The target was S-adenosylmethionine decarboxylase proenzyme from Candidatus Niyogibacteria: MKDGMHKLNVGVVQPVDFSCCSNIPTEETADKFLEMIKRAAENCGITVVKTGWSLRHPFVPNGLTLVLILAESDITFHTWPEDEYGGVTATLDICGKGVDLEKLIESITDILGAEIVEIHKKEPRDLWVKNKEKI

The starting binder was a nanobody, numbered here sequentially along its chain: QVQLQESGGGLVQPGGSLRLSCAASGRELLYASMSWFRQAPGKEREFVAVASGRDGSTFYADSVQGRFTVSRDDAKNTVYLQMNSLKPEDTAVYYCAITGRYRGRLRAFYWGQGTQVTVSS

The predicted pose of the binder on its target:
Amino acid sequence: MKDGMHKLNVGVVQPVDFSCCSNIPTEETADKFLEMIKRAAENCGITVVKTGWSLRHPFVPNGLTLVLILAESDITFHTWPEDEYGGVTATLDICGKGVDLEKLIESITDILGAEIVEIHKKEPRDLWVKNKEKI
Amino acid sequence: QVQLQESGGGLVQPGGSLRLSCAASGRELLYASMSWFRQAPGKEREFVAVASGRDGSTFYADSVQGRFTVSRDDAKNTVYLQMNSLKPEDTAVYYCAITGRYRGRLRAFYWGQGTQVTVSS
């Protein structure tokens, strides 16, 4: 009847597309790229647990998928090595408070050397939880 | 998902002036350069001017240097092209574009519909 439920916001998902990137990671530079992103994320209040990357199939030339596993979520990149795009897509799935998302995007922009940064709609991540005053 | 809307074109006598505007709307863009191009009848679209979104620097085609001024109002997401000392050879459709440079080539990602500028007696 009156259990009292509310939504608890636990984070946001922020898609961001980067274009005309002068420093797109390759197989040879992927580890260094991830280390630079890790440092940038840590400077923005994010704890990085693990990083990894793989070639994306079946595209030719192959792009990369690069992932940072965070204490509570992830940051994922896809590279698009097409000559006409210079593009890297990112999904910033950020849980937790005190994260400076604007600073993170700025740092990623600088690391990628992107000339165009397109910020898509930010989506909240919510859970339905019981009101605590009933316990 | 970015829309560009030009305005301010028209008919003007040689030596006259016009001010073009281009407003961007839709998805948020960071650091994007806003450029002006033009296309005269029977010619390829050519670069006119750019206002950099990163540092505010401006660059002009040689044919308009000293006569045209590009500026931007980031609060309104608008770029302007002030065209002074207009000549008949400036007659063209003028296009606003969001641009970036990749591997030494200028790329346009979004275009406006164009606005006609006619310079004649």

The site combined a target strand (E115 to I119), a helix carrying T109 and D110, and loops around C20 and Y85. The binder's CDR1 loop paired with the strand, CDR2 reached the helix, and CDR3 touched both strand and loops. Every structure and outcome here was a prediction from a modelled interface, with nothing measured. All replacements were made in the binder.

## Variant 1

R101Y replaced an arginine whose backbone hydrogen-bonded to target E115. The modelled interaction got much weaker, and no reliable pose emerged. Losing a positive charge near E115 may have mattered in this setting.

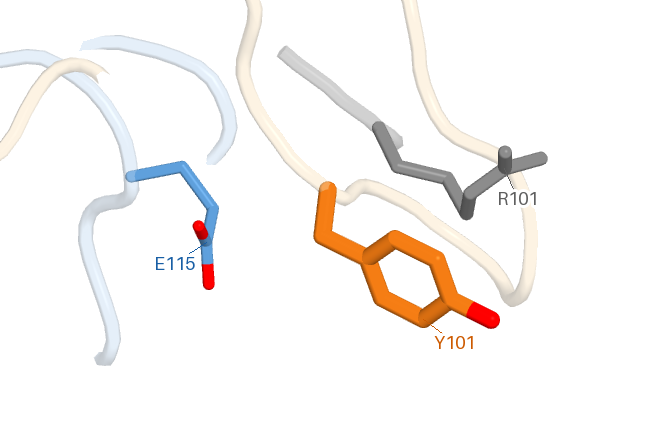
R101Y beside target E115, with the old side chain gray, the new one orange and target residues blue. Only one of the repeated predictions is pictured each time, with dashes for its possible hydrogen bonds; the text follows the consensus of the predictions, so the two can differ.

## Variant 2

E28T, Y102R, R103N and R105E came together. E28 had paired with target I119, Y102 had rested on target C20, Y85 and G86, R103 had formed a salt bridge with target D83, and R105 had no lasting contact.

The set was predicted to weaken binding. T28 kept the backbone pairing, and R102 took over the salt bridge as N103 nearly lost contact. However, R102 gave up target Y85, so lost aromatic packing may have contributed.

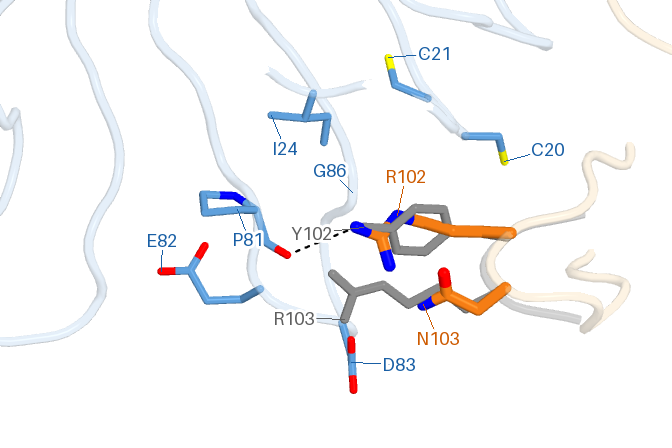
Y102R and R103N near target C20, D83 and G86.

## Variant 3

R54N and R103F removed salt bridges to target D110 and D83, respectively; R54 had also hydrogen-bonded to the backbone of target A114. The calculation strongly disfavored the pair and gave no dependable pose. Plausibly, the acidic site missed one or both positive charges.

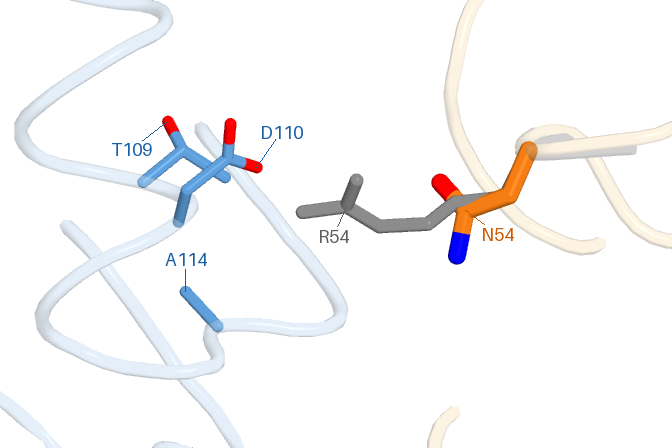
R54N, overlaid on the earlier pose, near target T109, D110 and A114.

## Variant 4

L30F, R54N, Y102Q and Y110L altered all three loops. L30 had lain against target V117 and I119, R54 had reached target D110, Y102 had covered target C20 and Y85, and Y110 had hydrogen-bonded to target E118. Predicted binding weakened sharply. With the pose uncertain, no single cause could be identified.

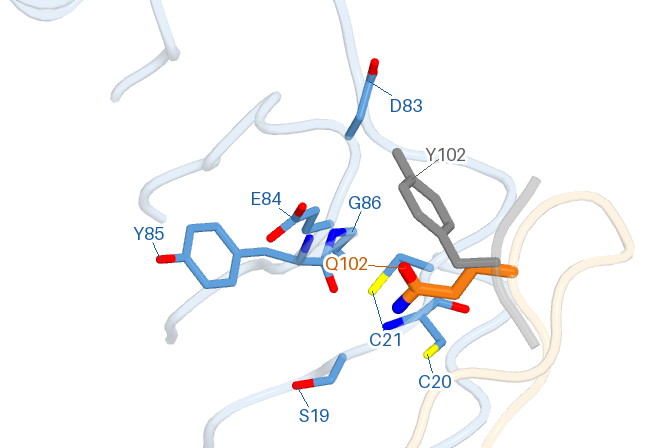
Y102Q, overlaid on the earlier pose, near target C20, Y85 and G86.

## Variant 5

L30I moved the side-chain branch of the residue against target V117 and I119, while T99K lengthened one that only grazed target I116. The modelled interaction became far weaker, without a trustworthy pose. Either a poorer fit at 30 or crowding at 99 could have been responsible.

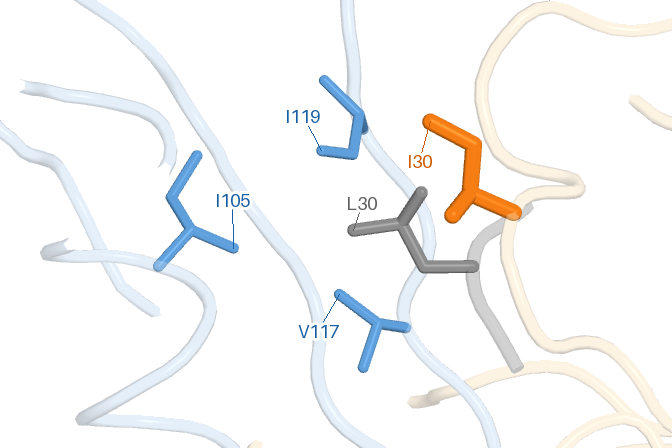
L30I, overlaid on the earlier pose, near target I105, V117 and I119.

## Variant 6

L30Y alone changed the leucine that packed against target V117 and I119 and shared a backbone hydrogen bond with V117. It was predicted to weaken binding greatly, and the pose became unreliable. This hydrophobic patch probably suited leucine's shape better than a large ring with a polar tip.

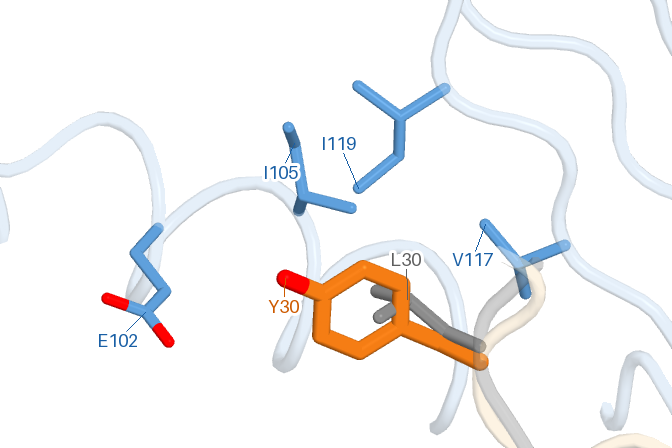
L30Y near target E102, I105, V117 and I119.

## Variant 7

R107L replaced an arginine that brushed target E84, and F109H a phenylalanine lying on target S19, C20 and I116. The calculation favored the pair, which became the running best.

L107 packed against target Y85, the backbone of binder A108 gained a hydrogen bond to Y85, and H109 kept only I116. A closer fit around Y85 was a likely reason, though the two replacements could not be credited separately.

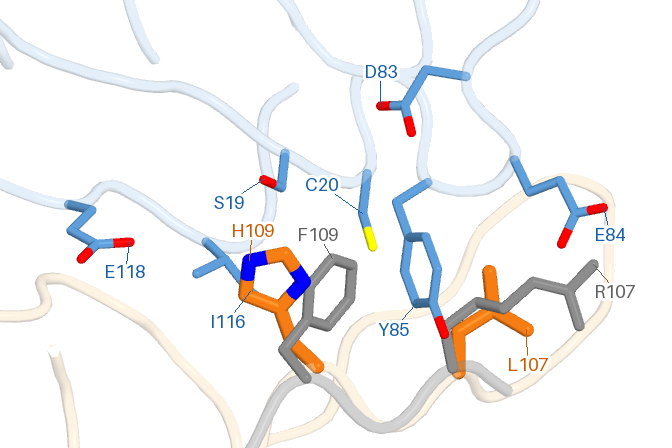
F109H and R107L near target S19, C20, Y85 and I116.

## Variant 8

A32S added a hydroxyl where alanine touched target I116. Y102R removed a ring that by now spanned target C20, C21, E84, Y85 and G86. Against the new running best, the modelled interaction got much weaker and no clear pose remained. Both put more polar groups into packing positions, a possible explanation.

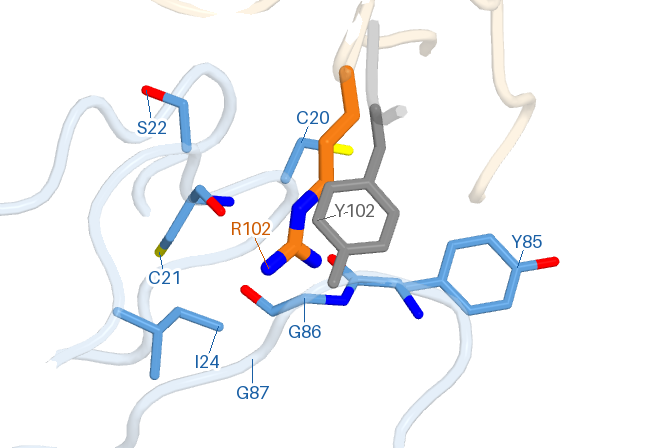
Y102R, overlaid on the earlier pose, near target C20, C21, Y85 and G86.

## Variant 9

T99R alone enlarged the threonine at the edge of target I116. It was heavily disfavored by the calculation. The binder adopted a different pose, with R99 against target T109 and salt-bridged to target D110. The long side chain probably did not fit the original arrangement, and a new salt bridge did not compensate.

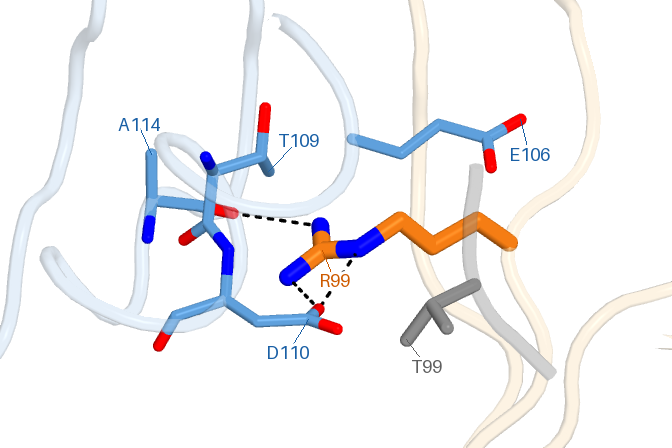
T99R near target E106, T109 and D110, with the old binder overlaid on the new pose.

## Variant 10

R27I, L30V, T99V and Y102R were combined. R27 had lain along target E118, I119 and H120, forming a salt bridge with E118. L30 had touched target V117 and I119, T99 had skimmed target I116, and Y102 had covered the target loops.

The combination was predicted to weaken binding severely, leaving no credible pose. Losing charge pairing and packing together may have been too much.

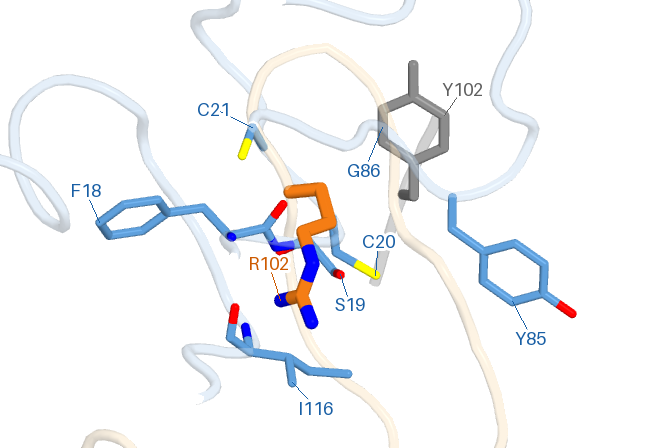
Y102R, overlaid on the earlier pose, near target C20, C21, Y85 and G86.

## Variant 11

R27T and L29Y changed two residues touching target E118, T99Q changed the one near target I116, and Y102L removed the ring from target C20 and Y85. Modelled binding was again far weaker, and the pose unresolved. Keeping position 102 hydrophobic did not rescue this set, but the individual effects remained unknown.

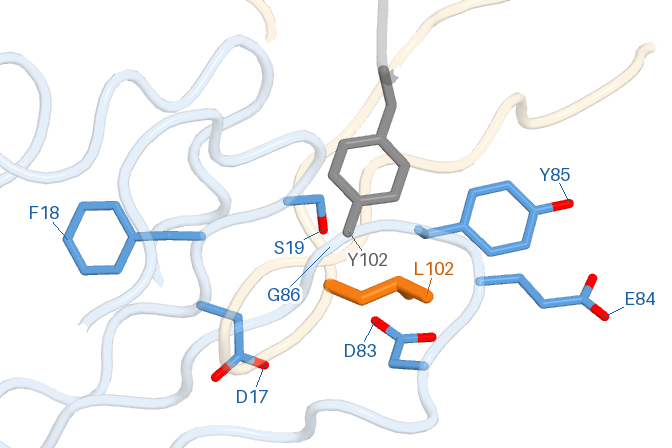
Y102L, overlaid on the earlier pose, near target S19, E84, Y85 and G86.

## Variant 12

L29I reshaped the leucine against target E118, and R103N replaced an arginine that no longer made a stable contact. The calculation strongly disfavored them and settled on no reliable pose. The earlier contacts did not explain so large a loss.

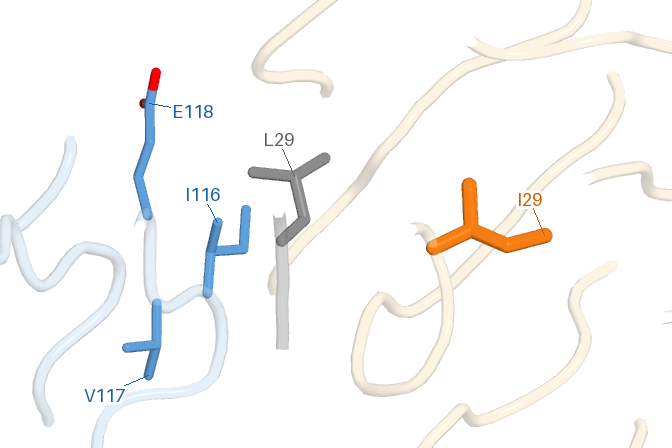
L29I, overlaid on the earlier pose, near target I116, V117 and E118.

## Variant 13

L29V alone shortened that same leucine on target E118. It was predicted to strengthen binding and joined the running best.

V29 only lightly touched target I116, V117 and E118. Elsewhere, binder R101 gained a salt bridge with target E115, and binder H109 gained hydrogen bonds to target S19 and E118. The smaller side chain may have let neighboring loops settle closer, which the bulkier isoleucine and tyrosine might not have allowed.

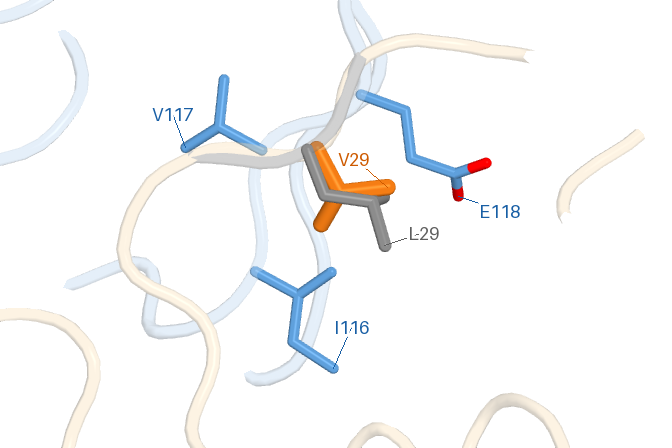
L29V near target I116, V117 and E118.

## Variant 14

M34R, S52N and R105E changed residues with no persistent target contact. They came with R101Y, at an arginine that held target E115 through packing, a salt bridge and a backbone hydrogen bond. The modelled interaction got stronger, and all four were carried forward.

Y101 kept only the backbone bond, and the other three still made no lasting contact, so the contacts did not explain the gain. Since R101Y alone had been disfavored in the starting design, its effect apparently depended on the surrounding sequence.

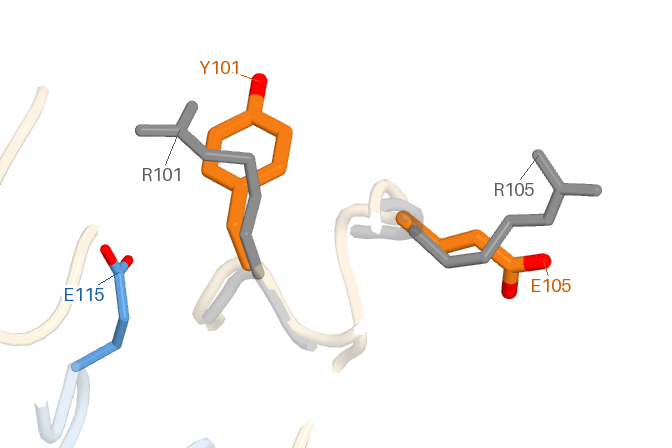
R101Y and R105E, with target E115.

## Variant 15

A32S changed the alanine on target I116, and Y101R restored arginine where the backbone bonded to target E115. The pair was disfavored by the calculation. Both contacts persisted, but R101 did not recover its salt bridge. A hydroxyl beside hydrophobic I116 may have been costly, although this was not isolated.

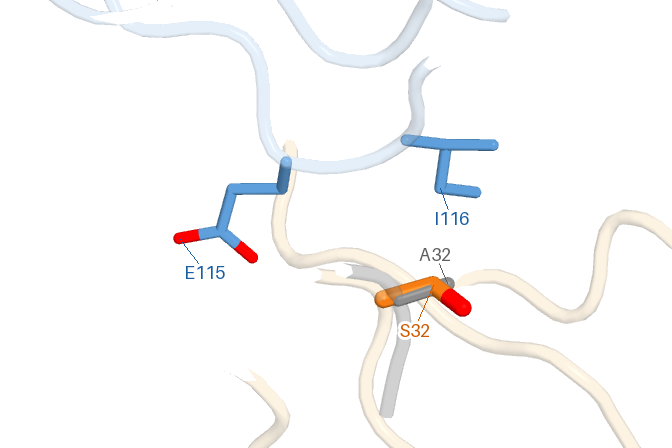
A32S near target E115 and I116.

## Variant 16

A32P replaced the alanine on target I116. H109I replaced a histidine that hydrogen-bonded to target S19 and E118 and packed against target S19, Y85 and I116. Together they were predicted to weaken binding.

I109 kept Y85 and I116 but could not form the side-chain hydrogen bonds, and P32 lost contact. Binder Y31 left target T109 and V117, while binder L30 gained packing on V117. Lost polar bonds, a proline-induced shift in CDR1, or both could have been the cause.

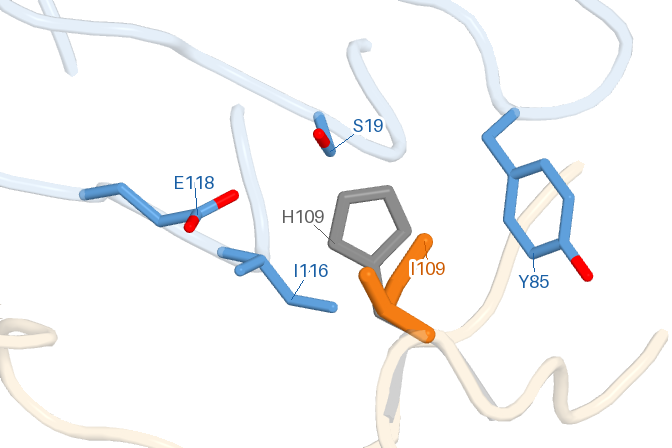
H109I near target S19, Y85, I116 and E118.

## Variant 17

A32P and H109I returned, at the residues touching target I116, along with Y101R beside target E115 and Y102R on the target loops. The modelled interaction was weaker than in the running best.

The contact changes of variant 16 recurred, and R101 made only its backbone bond. R102 retained target C20, Y85 and G86 and hydrogen-bonded to the backbone of target E84, but lost target C21. The added charges apparently did not offset the losses.

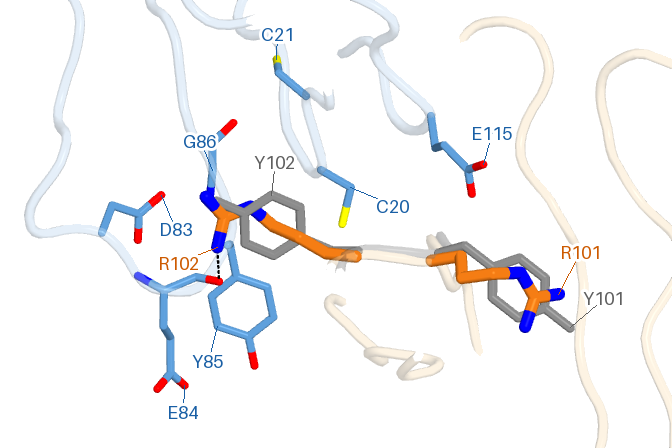
Y102R and Y101R near target C20, E84, Y85 and E115.

## What the target wanted

The overall best was variant 14, with a confidently modelled interface and much stronger predicted binding than the start. It carried L29V, M34R, S52N, R101Y, R105E, R107L and F109H: QVQLQESGGGLVQPGGSLRLSCAASGREVLYASRSWFRQAPGKEREFVAVANGRDGSTFYADSVQGRFTVSRDDAKNTVYLQMNSLKPEDTAVYYCAITGYYRGELLAHYWGQGTQVTVSS

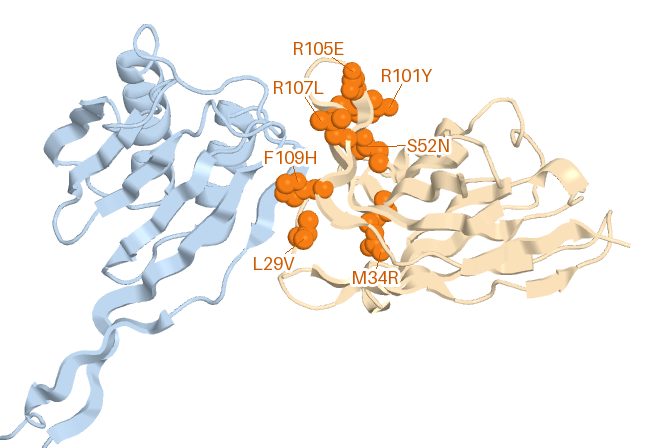
The final complex, with the target pale blue, the binder pale orange and side chains differing from the start as orange spheres.

The predictions favored backbone pairing of binder E28 and L30 with target I119 and V117, with leucine at 30 and the smaller valine at 29. Binder Y31 packed against target T109 and V117, and small, nonpolar A32 against target I116.

The favored designs met the target's acidic residues with binder R27 at E118 and R54 at D110. Binder H109 and Y110 supplied hydrogen bonds to target E118, with H109 also reaching target S19. Position 101 bonded to target E115 through its backbone, and its preferred side chain seemed to depend on context. Around target Y85, the predictions favored aromatic Y102, hydrophobic L107 and the backbone bond from A108.

The clearest things to avoid were tyrosine at binder position 30 and arginine at 99, each disfavored alone. Replacing R27, A32, R54 or Y102, or putting isoleucine at 109, was disfavored only in combinations, so the case for keeping those residues was less certain.